Scientist: The target is a BolA family transcriptional regulator from Alphaproteobacteria: MSVSQTITDKLAVRFEPSLLEVIDESGRHAHHKPHPGSAGWREGGETHFRIRIATRHFDGLSRLAQHRLVMETLDDEIRAGVHALAIEVVKP

The starting antibody Fv, numbered sequentially along its heavy (HC) and light (LC) chains, is: VH: QVQLVQSGAEVKKPGASVKVSCKASGYINTNFFTNWVRQAPGQGLEWMGEISEFDGLAYYDEKFQGRVTMTRDTSISTAYMELSRLRSDDTAVYYCAREPRLSERGFGYWGQGTTVTVSS VL: DIQMTQSPSFLSASVGDRVTITCRASQSVGNSLAWYQQKPEKAPKRLIYKASNLTSGVPSRFSGSGSGTEFTLTISSLQPEDFATYYCQQIYSERYTFGQGTKLEIK

Here is the predicted structure of the unmutated complex.
């Protein structure tokens, strides 16, 4: 299962979103990606993602708290090699 | 292993500003949050605010709103806290702190502290 | 705003004693509570995260328990190096407030 699909599945389960888009942007950062063996490096790419998400699970949370919840949900993926997440919270 | 190194001690006059830096080394990831905490002499710990290293979005404690600005420069892995219109009761040690993992919650990494003295 | 109240504010105990420090939140924080040890002129050191998880490298005589509004830090057999001030902190919602601290003196 790709990193993109794993992210999609985890966010779908956790947040039951009315909108969810998980966009692999790793190609845009090829000249900036970490060297092999460093933190954040993944062989074969999938290190940079844009996430567009709308969910009622964010009701009452600051933008910073919403971003923190998304990143906490994806802690395993971040530790395994996803080192950049652009999180765009869309209103439900 | 993340290590946080802060800028050196500062002596300021009332009405001035101070800008404290916090450089992270080791694992460098823009998805981390940097928190700022201060401690006046003989007093407890006081949370000031946080900044996302990812997008620079910051949230400040009401007490400091309007006087504090938190920024970061991801190219050098450094976060900044600037406090303006200093008063004598801003004399404190200022710490930066980070969560080791997003899921752990709680500040496992701390800078060594920066003493700011505001002499009246 | 979530207020964190520690008790006692000051504690004197002997080496070998079992010590308990309590932290109460003004509203539920789930398990989003950390405990810190701070020695004079040093940065705080995280002992416990998420109420009951021991930070790596912290001696097993330290333990945390509780959830919701009431939490405890326990030192099962006090050692001379445990002389410090202890803080709880809620990290459930912004403004991540600290308790006022408990100063532990060893006699």
């Amino acid at each position: 299962m790709s990193v993109s699909q794993t992210i999609t599945d985890k966010l779908a389960v956790r947040f039951e979103p009315s909108l969810l888009e998980v966009i692999d942007e790793s190609g845009r950062h090829a000249h900036h990606k970490p060297h092999p063996g460093s933190a954040g490096w993944r062989e074969g790419g999938e290190t940079h993602f844009r996430i567009r998400i709308a969910t009622r699970h964010f009701d009452g949370l600051s933008r910073l708290a919403q971003h923190r919840l998304v990143m906490e949900t994806l802690d395993d993926e971040i530790r395994a090699g996803v080192h950049a997440l652009a999180i765009e919270v869309v209103k439900p | 292993q993340v290590q946080l190194v802060q800028s050196g001690a500062e002596v300021k006059k009332p009405g001035a500003s101070v800008k404290v830096s916090c450089k992270a080394s080791g694992y460098i990831n823009t998805n981390f949050f940097t928190n700022w905490v201060r401690q006046a002499p003989g007093q407890g710990l006081e949370w000031m605010g946080e900044i996302s290293e990812f997008d620079g979005l910051a949230y400040y404690d009401e007490k400091f709103q309007g006087r504090v600005t938190m920024t970061r420069d991801t190219s050098i892995s450094t976060a900044y806290m600037e406090l303006s219109r200093l008063r004598s009761d801003d004399t404190a040690v200022y710490y930066c702190a980070r969560e080791p993992r997003l899921s752990e919650r709680g500040f496992g990494y701390w800078g060594q502290g920066t003493t700011v003295t505001v002499s009246s | 705003d979530i207020q964190m109240t520690q008790s006692p504010s000051f504690l004197s105990a002997s080496v070998g004693d079992r010590v308990t420090i309590t932290c109460r939140a003004s509203q539920s924080v789930g398990n989003s509570l950390a405990w810190y040890q701070q020695k004079p002129e040093k940065a705080p050191k995280r002992l416990i995260y998420k109420a009951s998880n021991l930070t790596s490298g912290v001696p097993s005589r330290f333990s945390g328990s509780g959830s919701g509004t009431e939490f405890t830090l326990t030192i099962s057999s006090l050692q001379p190096e445990d002389f410090a001030t202890y803080y709880c902190q809620q990290i459930y919602s912004e403004r991540y407030t600290f308790g006022q601290g408990t100063k532990l003196e060893i006699k």

Colleague: All structures and binding effects here come from computation rather than measurement.

Scientist: The first design pairs HC E50Y with L57W. What do the original residues touch?

Colleague: HC E50 lies against target L64 and forms a salt bridge with target R68, while HC L57 rests on target R63. The design is predicted to bind more weakly than the start, and its placement is uncertain. Losing the salt bridge may matter, though either substitution could be responsible.

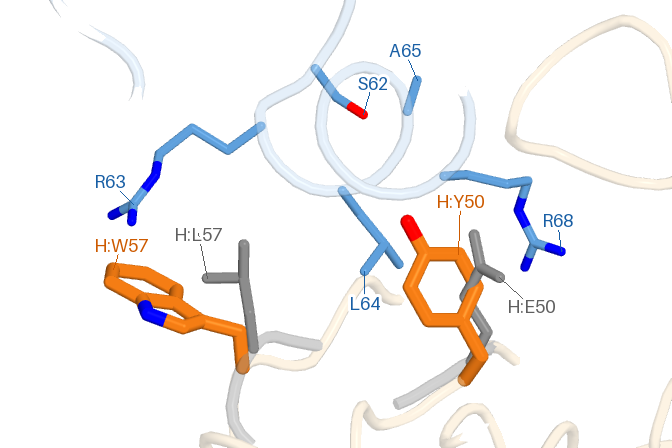
HC E50Y and L57W are overlaid on the earlier pose near target R63, L64 and R68, with old side chains gray, new ones orange and target residues blue. In every panel, a dashed line is a polar contact in that particular model; a bond that most other predictions lack is treated as absent in the text.

Scientist: What about HC N29F with R101P?

Colleague: HC N29 touches target H83, and HC R101 meets target R79 despite their shared charge. Predicted binding is far worse, so the start remains the incumbent. No reliable structure emerges, but proline might distort the CDR-H3 loop.

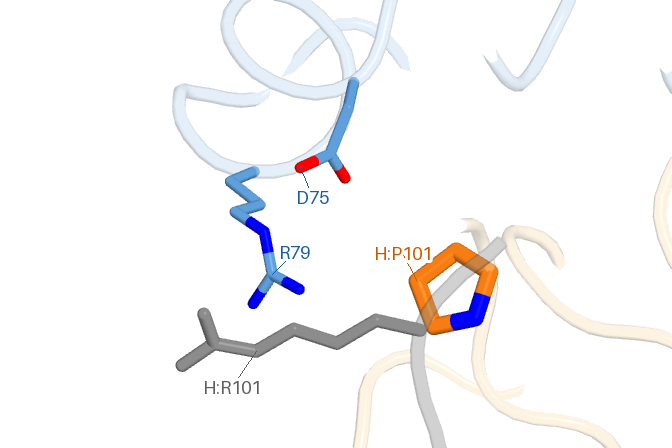
HC R101P is shown near target D75 and R79.

Scientist: And HC L102D alone?

Colleague: This CDR-H3 leucine sits against target M71 and E72. With aspartate, the design is less likely to bind, by the model. Its contacts are unresolved, but an acid probably fits poorly beside a methionine and a glutamate.

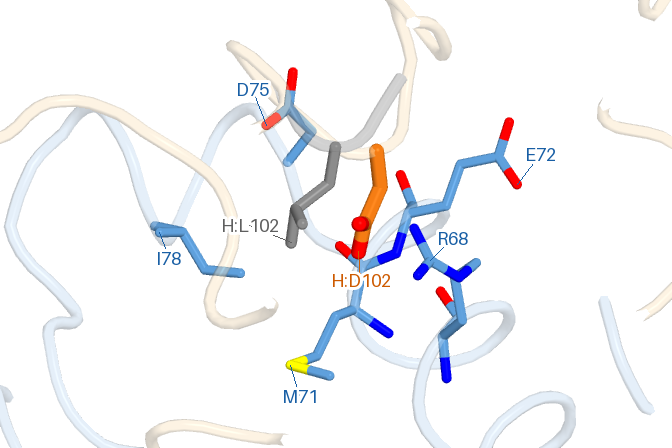
HC L102D is overlaid on the earlier pose near target M71, E72 and D75.

Scientist: How does HC F33D with LC Y96Q fare?

Colleague: HC F33 covers target L64, R68 and M71, and LC Y96 hydrogen-bonds to that same arginine. The design is predicted to bind much more weakly. It has no dependable pose, but removing both rings plausibly strips packing and a hydrogen bond from the target helix.

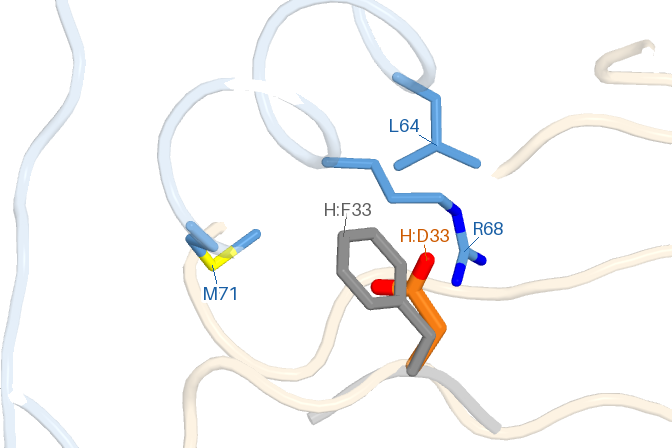
HC F33D is overlaid on the earlier pose beside target L64, R68 and M71.

Scientist: Suppose HC N29F comes with R101N?

Colleague: The original contacts are again target H83 and R79. This design is predicted to bind worse than the incumbent, with unclear geometry. The drop is smaller than with proline, suggesting the loop tolerates asparagine better.

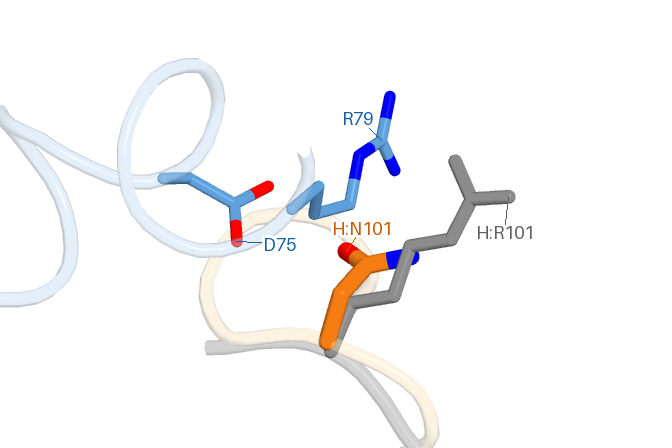
HC R101N is shown near target D75 and R79.

Scientist: What happens with HC T30S and S52T?

Colleague: HC T30 has no lasting target contact, and HC S52 only grazes target L64. The model rates binding as less likely. It cannot place this design reliably, and the old contacts don't explain the loss.

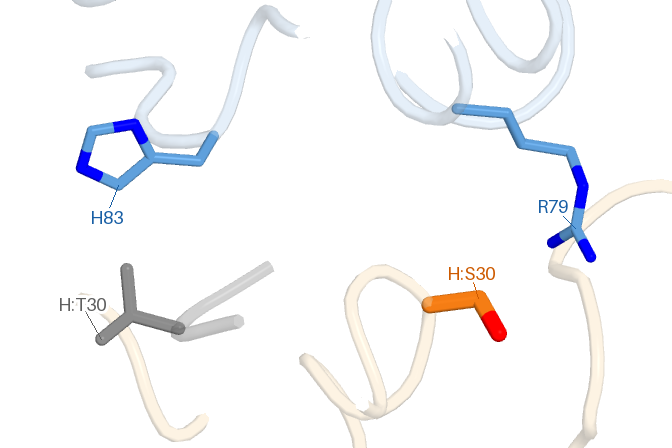
HC T30S is overlaid on the earlier pose near target R79 and H83.

Scientist: And HC F33M with R105T?

Colleague: HC F33 lies across target L64, R68 and M71, while HC R105 holds a positive charge near target R68. Binding is predicted to be weaker, and the new contacts are uncertain. Any relief of repulsion may be outweighed by losing the ring.

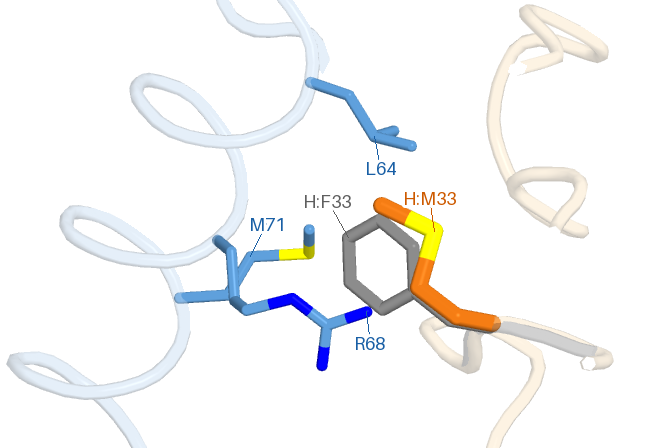
HC F33M is overlaid on the earlier pose beside target L64, R68 and M71.

Scientist: What do HC N31Y and L102I do?

Colleague: HC N31 has no consistent partner, and HC L102 touches target M71 and E72. The design is predicted to bind about as well, so the start stays the incumbent. The tyrosine contacts target M71, I78, H83 and A84 and hydrogen-bonds to the backbone of target H83 through L85. The isoleucine adds target D75. Extra contacts alone evidently don't ensure a better prediction.

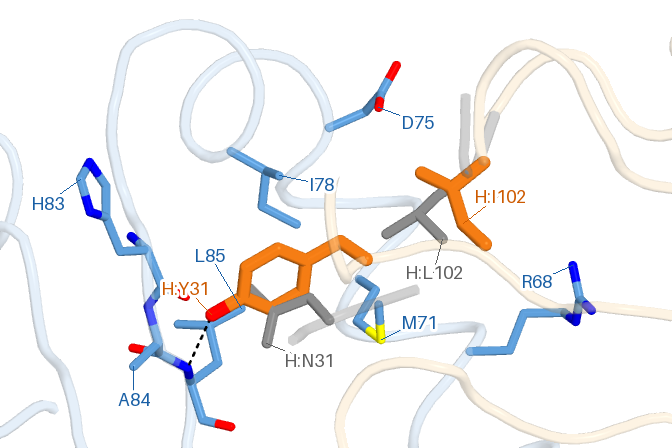
HC N31Y and L102I are shown with target M71, D75, I78 and H83 through L85.

Scientist: How about HC F54S with Y59M?

Colleague: In CDR-H2, F54 leans on target strand residues L85 and A86, and HC Y59 on target S62. This design is predicted to bind more tightly and becomes the incumbent. The serine only brushes target M71 and L85, and the methionine target S62 and L64. However, HC N29 and T30 gain hydrogen bonds to the target backbone at V82 and H83, and HC N31 reaches target I78. Trimming CDR-H2 may let CDR-H1 settle closer.

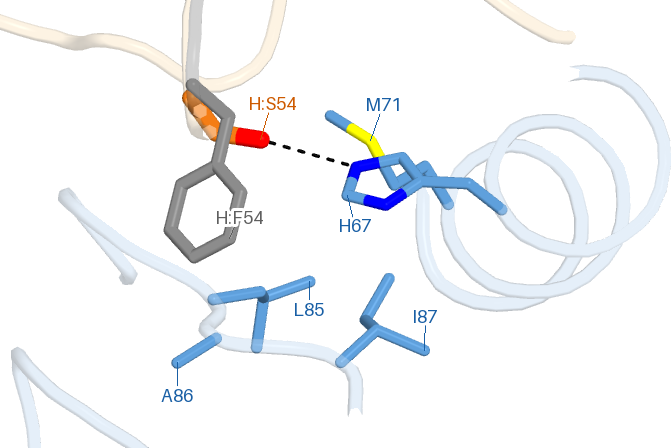
HC F54S is shown near target M71, L85 and A86.

Scientist: From there, what about HC N29L and R105Q?

Colleague: HC N29 now bonds to target V82's backbone and touches target H83, while HC R105 lies against target R68. The design is far less likely to bind, by the model, so the incumbent stays. The pose is unsettled. Leucine cannot make asparagine's side-chain hydrogen bond, which may contribute, but so may losing the arginine.

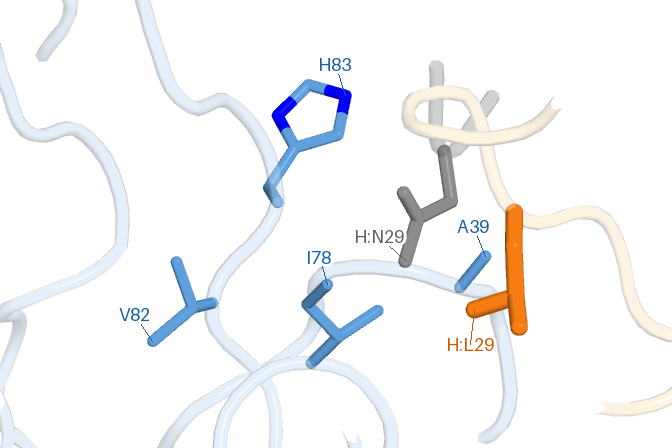
HC N29L is shown near target V82 and H83.

Scientist: And HC A58T with L102H?

Colleague: HC A58 skims target L64. HC L102 contacts target M71 and E72, and its backbone bonds to target D75. Predicted binding is better, and both substitutions carry forward. The threonine remains peripheral, while the histidine keeps leucine's contacts and also presses against target D75, although HC S103 loses its backbone bond there. Histidine may suit this partly acidic patch by combining packing with polarity, but its effect isn't isolated.

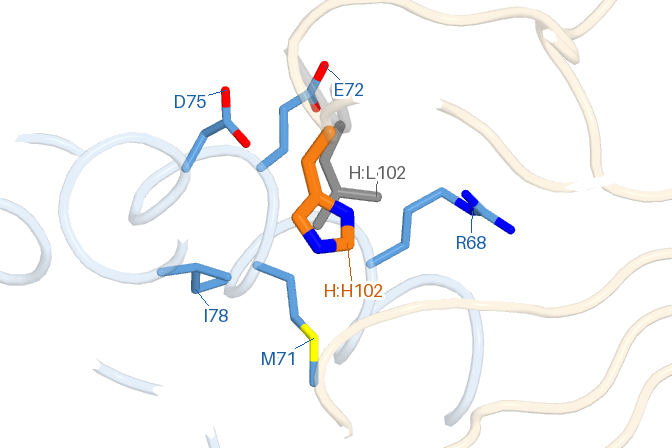
HC L102H is shown beside target M71, E72 and D75.

Scientist: What does LC T55S do?

Colleague: This CDR-L2 threonine makes no persistent target contact. Predicted binding is essentially unchanged, and the substitution isn't kept. Serine also finds no partner, which probably explains the indifference, although LC E94 loses contact with target A65.

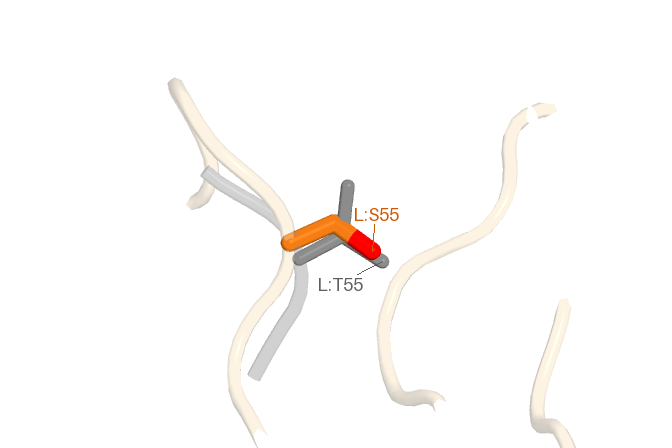
LC T55S is shown with no target residue close enough to draw.

Scientist: And HC N31L?

Colleague: HC N31 now sits among target M71, I78, A84 and L85, hydrogen-bonding to the target backbone at V82, H83 and L85. The leucine design is predicted to bind more tightly and becomes the incumbent. Leucine gives up those bonds but nestles against all those residues. HC T30 loses its bond to target H83, while HC S103 regains its bond to target D75, HC H102 reaches target I78, and LC E94 rests against target S62. This largely nonpolar pocket seems to reward a compact hydrophobic side chain.

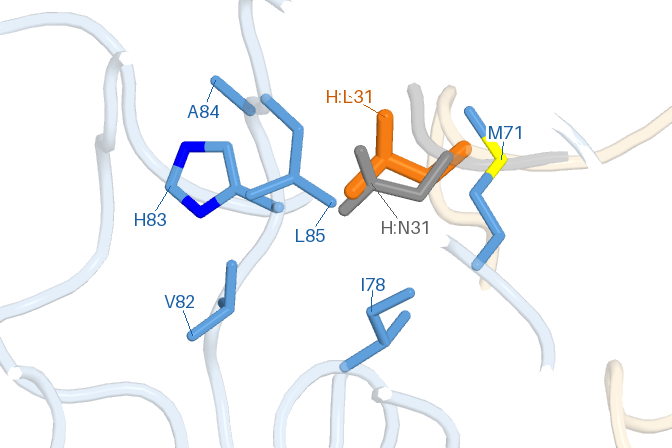
HC N31L is shown among target M71, I78 and V82 through L85.

Scientist: What about HC S52F with D55E?

Colleague: HC S52 lightly contacts target L64, and HC D55 hydrogen-bonds to target H67. The design is more likely to bind, by the model, and takes over as incumbent. The phenylalanine lies against target H67 and M71, while the glutamate merely grazes target H67, L85 and A86. The packing just gained by HC H102 and LC E94 disappears. The ring may fill space that serine or threonine cannot, though the two substitutions' effects aren't separated.

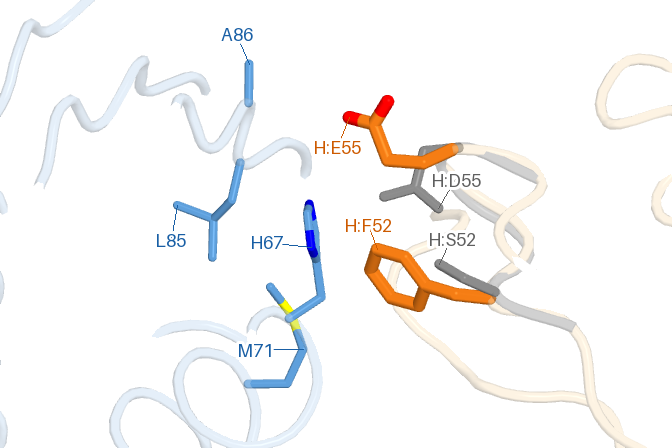
HC S52F and D55E are shown with target H67, M71, L85 and A86.

Scientist: How does HC E55Q with LC E94L fare?

Colleague: HC E55 has only those glancing contacts, whereas LC E94 hydrogen-bonds to target S62's side chain and backbone and touches target A65. The design is predicted to bind worse and is dropped. The glutamine stays marginal, also brushing target R63 and I87, and the leucine has no stable contact. The lost hydrogen bonds are the likelier cause.

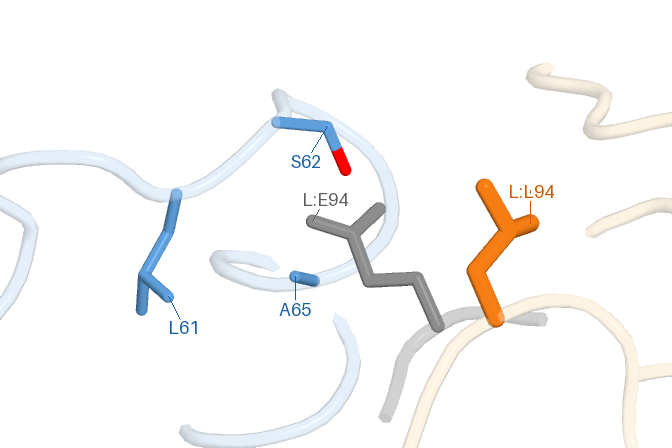
LC E94L is shown near target L61, S62 and A65.

Scientist: Which design is best overall?

Colleague: The one carrying HC N31L, S52F, F54S, D55E, A58T, Y59M and L102H. It is predicted to bind far better than the start, with a confidently modelled interface: VH: QVQLVQSGAEVKKPGASVKVSCKASGYINTLFFTNWVRQAPGQGLEWMGEIFESEGLTMYDEKFQGRVTMTRDTSISTAYMELSRLRSDDTAVYYCAREPRHSERGFGYWGQGTTVTVSS VL: DIQMTQSPSFLSASVGDRVTITCRASQSVGNSLAWYQQKPEKAPKRLIYKASNLTSGVPSRFSGSGSGTEFTLTISSLQPEDFATYYCQQIYSERYTFGQGTKLEIK

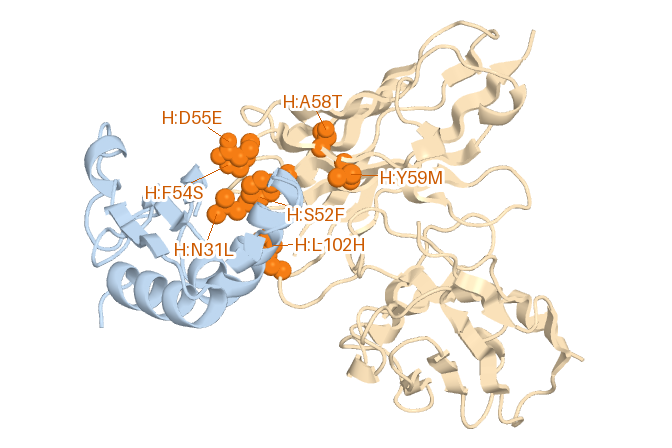
The final complex shows the target in pale blue and the binder in pale orange, with substituted side chains as orange spheres.

Scientist: So what does this target want from a binder?

Colleague: The predictions favor hydrophobic cover around target M71: leucine at HC 31, the only gain isolated, and aromatic rings at HC 33 and 52. They favor keeping the acids HC E50 and E99, plus LC Y96's hydroxyl, around target R68, and a hydrogen-bonding glutamate at LC 94 for target S62. In the best model, HC H102 and S103 engage target D75, HC R101 forms salt bridges with target D75 and D76, and HC R105 forms one with target E72. Smaller side chains at HC 54 and 59 are favored as a pair.

The predictions disfavor aspartate at HC 102. Designs that put a large hydrophobic residue at HC 29, or replace HC F33 or either CDR-H3 arginine, also fare worse, though each of those substitutions comes with another, so the blame is uncertain.